User: The target is an HxlR family transcriptional regulator from Pseudomonadota.

Target sequence: MRWEDLPEQQCSMARTSVVLGDRWTLVILSDVFLGVRRFDDFQKRLGISRTTLANRLKLLEEHGVLTQRQYQDKPPRSEYRLTEKGLGLYPAIIALLDWGDEHYSDAAGAPILRRHKTCGHDFHAVIHCSECGEAVHPRDVEARKRKPDDRFPEVRRGPMTYRS

Starting minibinder: NEERVEEAREEFREAARAFRESIRRNGRPGPFAQLRHFNAASRRADVADELGNDELNREALEAFEEFWEAIR

Here is the predicted structure of the unmutated complex.
């Protein structure tokens, strides 16, 4: 008997990992945020089997992260597009990319830079507390189990935004 | 190459056992069982593609079908 199969409500990362817990899925999502939308383009970039790719994209679609949109009638052809739920993953993806760029870039530096259109600057992801706006440091976080009478904190919609 | 095929099959057998056990206990597969099953099927598909092994590819397709049926 495996205790980790119970209780599922206590492991949000386990639930998230059903969607994201594969090396190919993280790369697929990174590519989607760079504008890759079509099956054959994913396959060319990744070099994985069509079976694996089809099932990864289906899983993302089943969980409402991606949706298909027809862009051609004859012959019918479709592309994958991010949903609002899928856009909500951007803060996590950019944080992982920033970590990878910091620790694994070659001498030329990060291969891709991201510009914040509002201010015009290239930027990095920073996590701020939703309540006070200060940057969150790993050593200043205490986790606790939710009790039955705790109120559930609101989850922000779409990509995470930080108030200043 | 035969070693890679056997590794992929063994990984999947273990994942399939955990998947069935999770369903038996909970009426549906839990998140860890889902993760292991899906990734093991994917690894079989990847090995099958790299080696051109049609039998292993058919096994991977069947594994994915089992997964989708179970989480419906």
């Amino acid at each position: 008997m495996r205790w980790e199969d119970l209780p599922e409500q206590q492991c949000s990362m386990a639930r998230t990992s059903v969607v994201l817990g594969d090396r190919w899925t993280l790369v697929i999502l990174s590519d989607v945020f760079l504008g890759v939308r079509r099956f054959d383009d994913f396959q060319k970039r990744l070099g994985i089997s069509r079976t694996t790719l089809a099932n990864r994209l289906k899983l993302l679609e089943e969980h409402g992260v991606l949706t298909q949109r027809q862009y051609q009638d004859k012959p019918p052809r479709s592309e994958y597009r991010l949903t609002e739920k899928g856009l909500g993953l951007y803060p996590a993806i950019i944080a992982l990319l920033d970590w990878g760029d910091e620790h694994y870039s070659d001498a030329a530096g990060a291969p891709i830079l991201r510009r914040h259109k509002t201010c015009g600057h290239d930027f990095h992801a920073v996590i701020h507390c939703s309540e006070c706006g200060e940057a969150v440091h790993p050593r200043d976080v205490e986790a606790r189990k939710r009790k039955p009478d705790d109120r559930f904190p609101e989850v922000r919609r779409g990509p995470m935004t930080y108030r200043s | 190459n035969e070693e890679r095929v056997e590794e992929a099959r063994e990984e999947f057998r273990e994942a399939a056992r955990a998947f069935r056990e999770s369903i038996r206990r909970n009426g549906r597969p839990g998140p860890f069982a889902q993760l292991r099953h899906f990734n093991a099927a994917s690894r079989r598909a990847d090995v099958a593609d790299e080696l051109g092994n049609d039998e292993l590819n058919r096994e991977a397709l069947e594994a994915f079908e089992e997964f989708w049926e179970a989480i419906r």

Reply: All structures and shifts in binding discussed here are computed predictions, unconfirmed by measurement.

User: In the binder, L35 rests against target S17 and G21, and F64 against target T51 and N55. Would L35E with F64W disrupt binding?

Reply: Yes, binding is predicted to weaken, so the starting design remains the parent sequence. No reliable pose emerges. Burying a charge at 35 or crowding position 64 could be responsible.

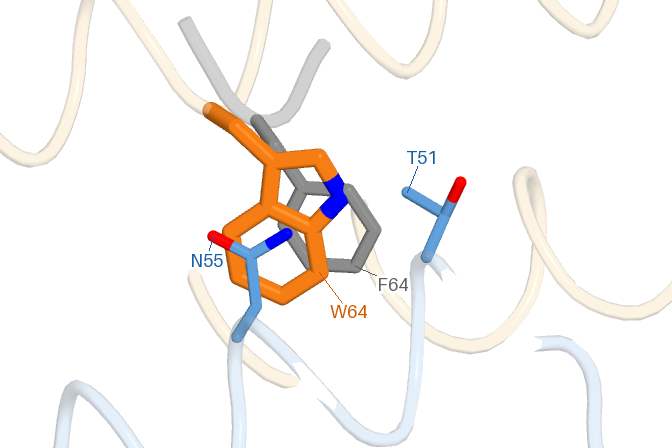
F64W beside target T51 and N55, with the old side chain gray, the new one orange and target residues blue. These views use one predicted model apiece and draw its polar contacts as dashes; only those that persist from model to model count as bonds in the text.

User: Binder S42 hydrogen-bonds to target T52 and R56, and A45 sits against target T51. Does S42Y with A45T give the target a stronger partner?

Reply: No, a weaker one is predicted, and both changes are dropped. The new contacts are uncertain, but both side chains grow, suggesting that this part of the binder's second helix has little room.

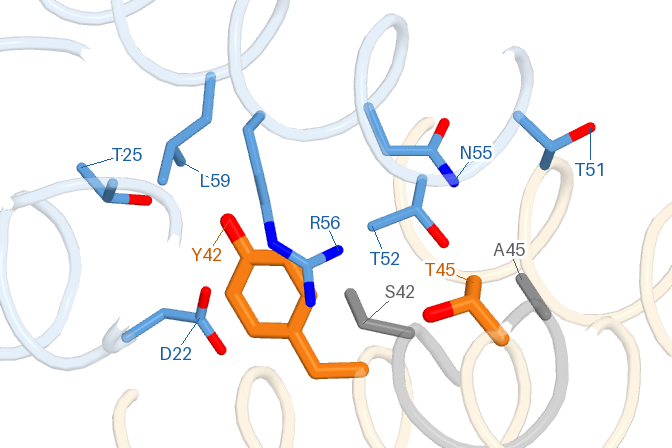
S42Y and A45T among target residues including T51, T52 and R56.

User: Binder R25 has no steady target contact, F32 touches target A14, and D46 hydrogen-bonds to target T52. Would ordering R25K, F32W and D46R give me a better binder?

Reply: No, expect a worse binder, so the parent sequence stays. This candidate cannot be placed confidently. Arginine cannot accept a hydrogen bond as aspartate does, which may matter, though the other changes could contribute.

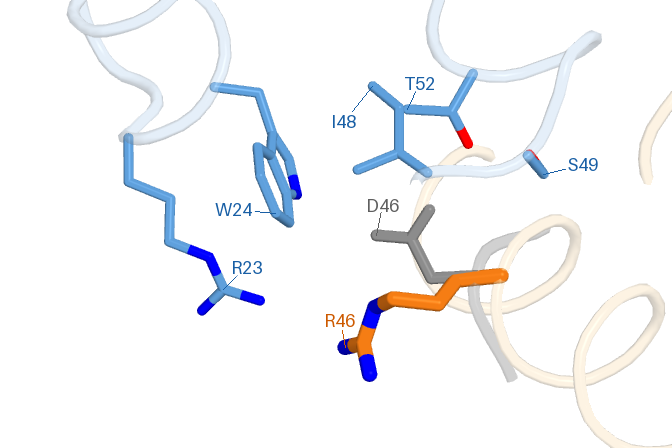
D46R near target R23, W24, S49 and T52.

User: Binder L35 contacts target S17 and G21, while N57 only grazes target T51. Give a verdict on L35V with N57E: tighter, looser, or same binding?

Reply: Tighter, by prediction, and this becomes the parent sequence. V35 nestles against target S17 and V18, and E57 hydrogen-bonds to target T51. Glutamate's longer reach may help, as may valine's compact shape, but this candidate cannot separate them.

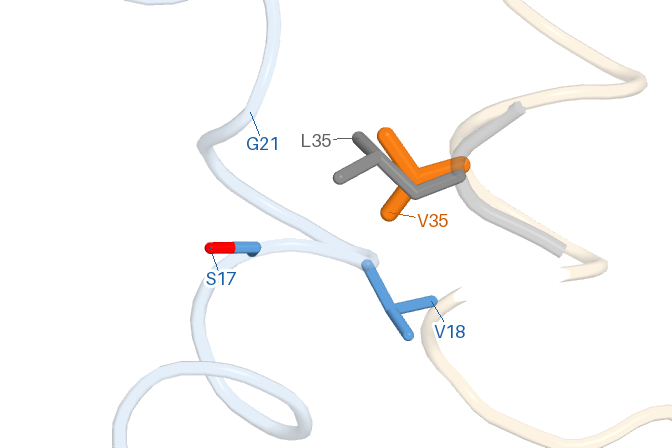
L35V beside target S17, V18 and G21.

User: Binder F38 lies against target N55, R56 and L59. Binder N39 hydrogen-bonds to target R56 and the G21 backbone, and binder L61 brushes target T51. Evaluate F38W, N39K and L61F: better binder, worse binder, or equivalent?

Reply: A far worse binder in the prediction, so none is kept. There is no dependable pose. Lysine would bring positive charge toward target R56, and either larger ring might crowd the interface.

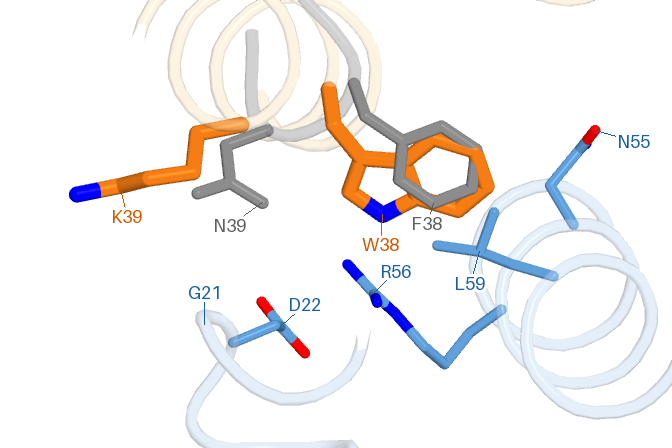
F38W and N39K with target G21, D22, N55, R56 and L59.

User: Binder A45 sits against target T51. Would A45W alone disrupt binding?

Reply: Yes, predicted binding is severely disrupted, and alanine stays. No convincing complex forms in the model. The helix probably passes so close to target T51 that a methyl group fits where an indole ring cannot.

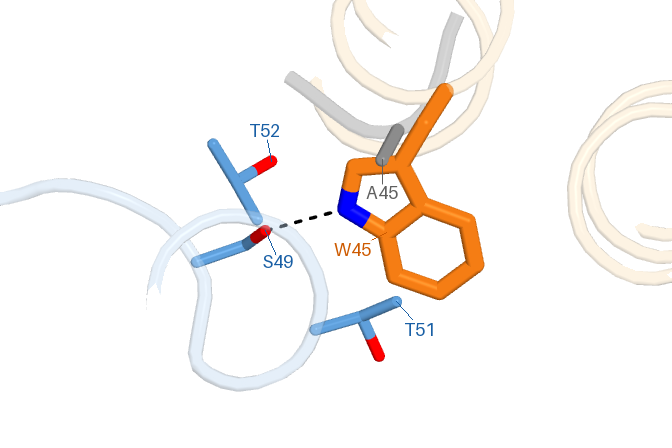
A45W beside target S49, T51 and T52.

User: Binder N26 skims target Q9, F38 contacts target N55, R56 and L59, and binder D46 now hydrogen-bonds to target S49 and T52. Do N26S, F38A and D46S make a stronger partner than the parent sequence?

Reply: No, a much weaker one is predicted, and the candidate is set aside. Its placement is unresolved. Removing the ring at 38 and the carboxylate at 46 plausibly costs both packing and hydrogen bonds, in unknown proportions.

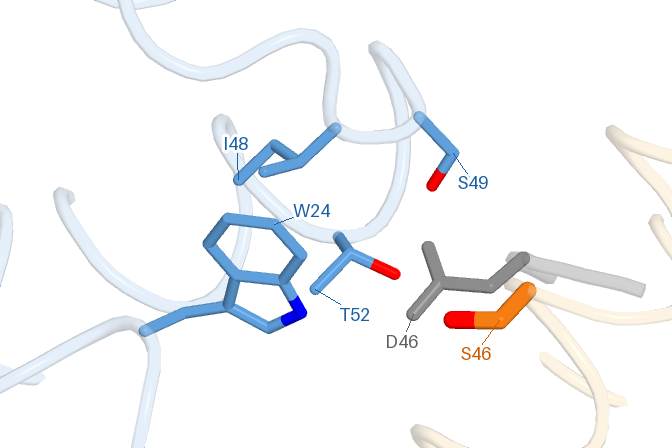
D46S with target W24, I48, S49 and T52.

User: Binder D49 touches target S49, loop residue N53 has no steady target contact, and L61 grazes target T51. Would ordering D49W, N53D and L61I give me a better binder?

Reply: Yes, a better binder is expected, and all three join the parent sequence. W49 spreads over target G47, I48 and S49, while binder D53 and I61 gain no contacts. The broad ring's added packing is the likeliest explanation, though it is not tested alone.

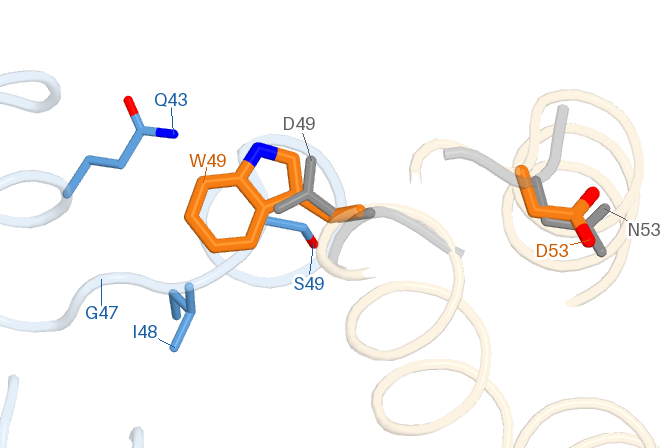
D49W and N53D with target Q43, G47, I48 and S49.

User: G30, in a binder loop, lightly touches target E8 and Q9. What is the verdict on G30L: tighter, looser, or the same?

Reply: Tighter in the model, so L30 is carried forward. It only brushes target Q9, so contacts do not explain the gain. Replacing flexible glycine may steady the loop leading into the second helix.

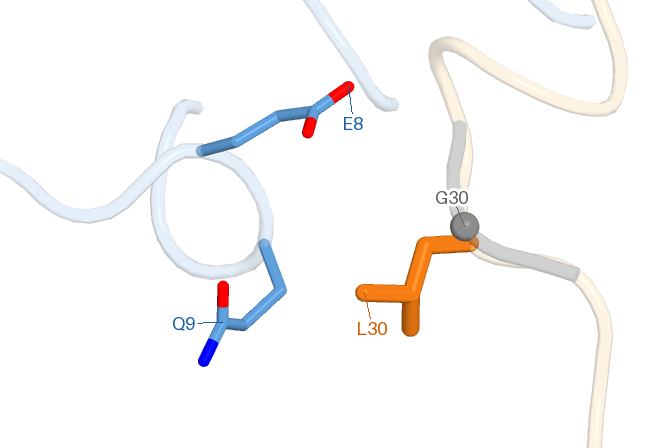
G30L near target E8 and Q9.

User: Binder E57 hydrogen-bonds to target T51. Evaluate E57L: better, worse, or equivalent?

Reply: A far worse binder, as computed, so E57 stays. No trustworthy pose remains. Leucine's side chain cannot hydrogen-bond, which suggests that the polar link to target T51 matters.

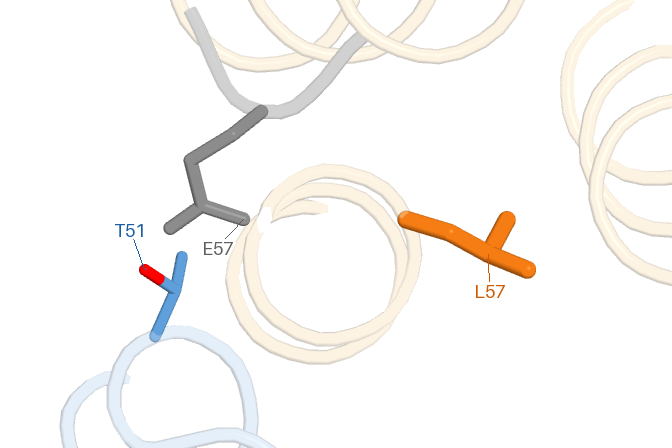
E57L, laid onto the parent sequence's pose, beside target T51.

User: Would E57D, a shorter acid at that same link to target T51, disrupt binding?

Reply: Yes, modelled binding weakens, and glutamate is retained. D57 still hydrogen-bonds to target T51, while binder F32 switches its backbone hydrogen bond from target E8 to Q9, which it now also leans on. The shorter reach may force the binder to shift, so length seems to count alongside chemistry.

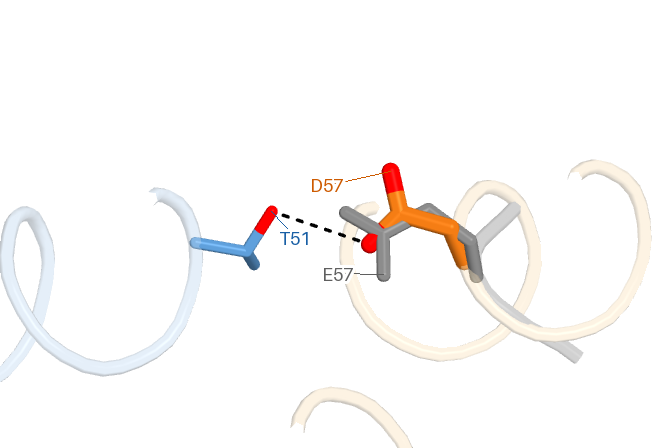
E57D beside target T51.

User: Binder F38 rests on target N55, R56 and L59. Could you check whether F38Y gives the target a stronger partner?

Reply: No, a far weaker one by prediction, so F38 remains. Y38 keeps that packing and adds hydrogen bonds to the backbone of target N55 and R56, and binder L30 meets target E8. These contacts do not explain the loss. Perhaps burying the hydroxyl costs more than its bonds repay.

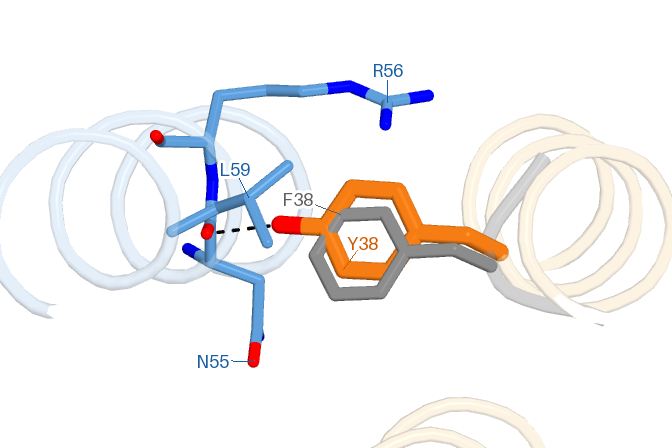
F38Y against target N55, R56 and L59.

User: Binder W68 hydrogen-bonds to target N55 and lies across target K58, L59 and E62. Would ordering W68M give me a better binder?

Reply: No, expect a much worse binder; W68 stays. M68 touches target K58 and L59 but loses N55 and E62. Elsewhere, binder V35 loses target V18, binder L30 gains target E8, and binder R72 nears the like-charged target K58. Tryptophan probably suits this site by combining a wide surface with a hydrogen-bond donor.

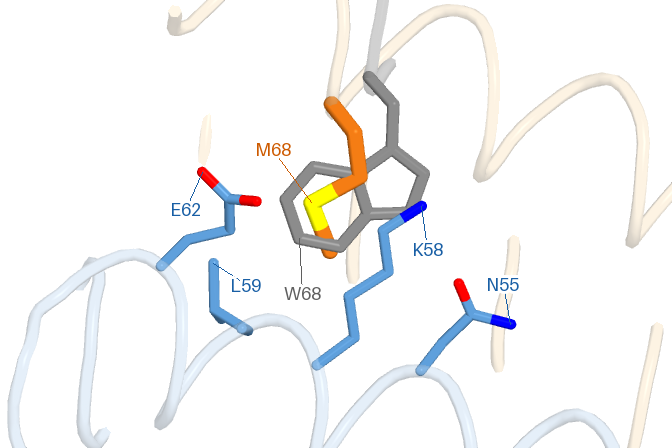
W68M with target N55, K58, L59 and E62.

User: Binder S42 hydrogen-bonds to target R56 and, through its own backbone, to target T52. Binder R44 has no steady target contact. Give a verdict on S42G with R44M: tighter, looser, or same?

Reply: About the same predicted binding, so the parent sequence is unchanged. G42 keeps the backbone bond but loses target R56, M44 makes no steady contact, and binder F67 gains target L59. The serine hydroxyl appears dispensable, or its loss is offset.

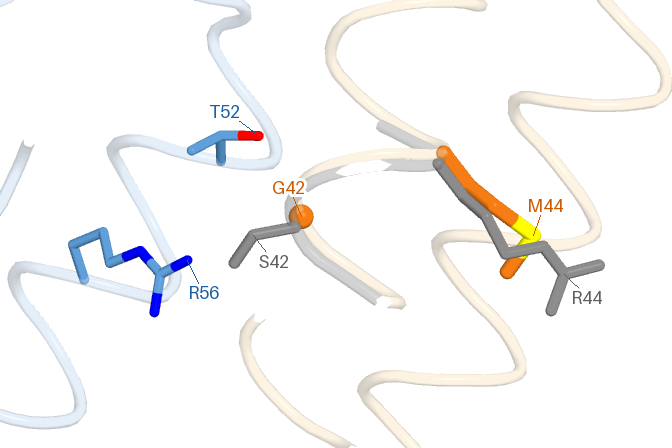
S42G and R44M with target T52 and R56.

User: Binder N39 hydrogen-bonds to target R56 and the G21 backbone, and binder E57 to target T51. Evaluate N39D with E57Y: better, worse, or equivalent?

Reply: A far worse binder is predicted, and neither change is kept. The binding arrangement is uncertain. Aspartate lacks the amide donor that probably serves target G21, and tyrosine replaces an apparently useful carboxylate, so either could hurt.

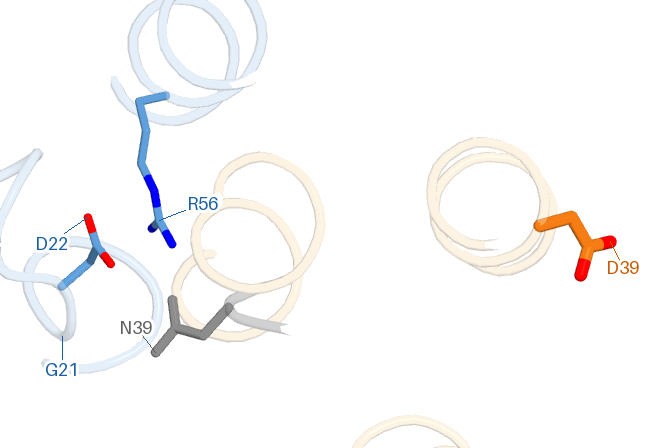
N39D, laid onto the parent sequence's pose, near target G21, D22 and R56.

User: Binder V35 sits against target S17 and V18. Would V35T disrupt binding?

Reply: No, predicted binding looks about the same, and the parent sequence keeps valine. T35 exchanges that packing for a hydrogen bond to the target V18 backbone, and binder L30 gains target E8. Threonine's similar shape may make this an even trade.

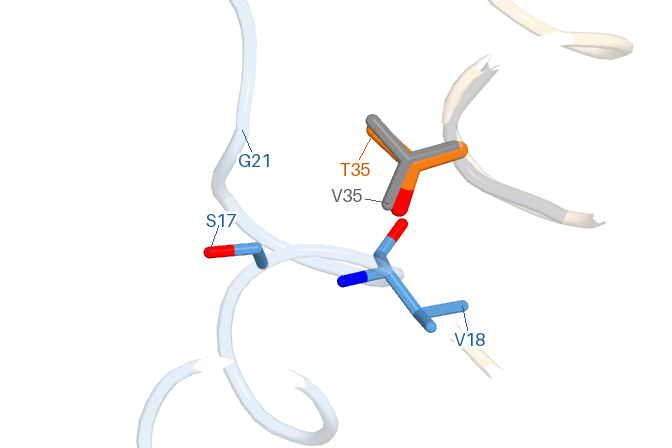
V35T beside target S17, V18 and G21.

User: Binder L30 grazes target Q9, F38 contacts target N55, R56 and L59, and binder D46 now hydrogen-bonds to target W24 and T52. Do L30I, F38R and D46Y make a stronger partner?

Reply: No, a much weaker one as modelled, so all are dropped. With no credible pose, the cause is conjecture: R38 may repel target R56, and Y46 may be too bulky for its polar site.

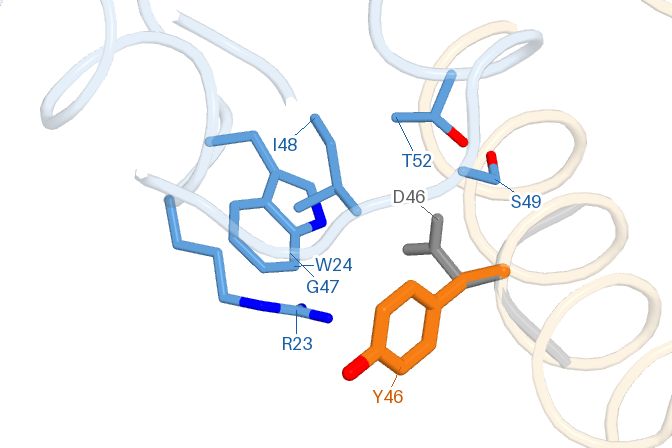
D46Y, laid onto the parent sequence's pose, among target residues including W24, S49 and T52.

User: Binder E2 and A48 have no steady target contacts, and S42 hydrogen-bonds to target T52 and R56. Would ordering E2Q, S42G and A48G give me a better binder?

Reply: Yes, a better binder is predicted, and all three are adopted. G42 keeps only the backbone bond to target T52. Binder D46 gains a hydrogen bond to the target S49 backbone, and binder L30 meets target E8. The helix may settle closer, but S42G is roughly neutral alongside R44M, so it cannot take sole credit.

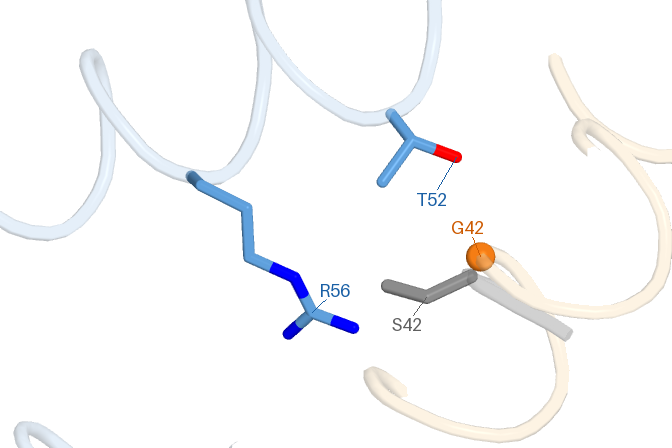
S42G beside target T52 and R56.

User: Which design is best overall, and what does this target want from a binder?

Reply: That last candidate is best, with far better predicted binding than the start and a confidently modelled interface. It carries E2Q, G30L, L35V, S42G, A48G, D49W, N53D, N57E and L61I.

Final sequence: NQERVEEAREEFREAARAFRESIRRNGRPLPFAQVRHFNAAGRRADVGWELGDDELEREAIEAFEEFWEAIR

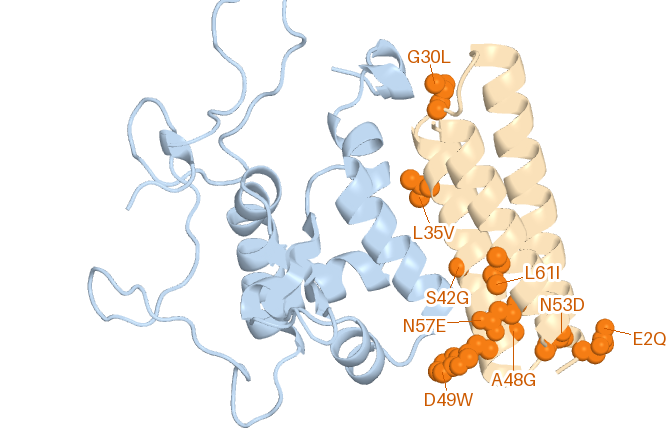
The whole final complex, with the target pale blue, the binder pale orange and side chains that differ from the start as orange spheres.

The predictions favor aromatic anchors on the binder: phenylalanine at 38 against target N55, R56 and L59, tryptophan at 68 against target N55, K58, L59 and E62, and probably tryptophan at 49 over target G47 to S49. For hydrogen bonds, they favor glutamate at 57 reaching target T51. Binder N39, linked to target G21 and R56, and binder D46, linked to target S49 and T52, also look worth keeping, although neither is changed alone.

Small residues appear to suit binder positions 42 and 45, facing target T52 and T51. Valine or threonine serves at 35, and leucine is preferred to glycine at 30. Binder P31, F32 and Q34 add packing across target E8, A14, R15 and V18, as binder F64 does on target T51 and N55.

The predictions argue against bulk at 45, a shorter or nonpolar residue at 57, methionine at 68 and even an added hydroxyl at 38. Less certainly, since the evidence comes from combined changes, they also disfavor positive charge at 38, 39 or 46 and negative charge at 35.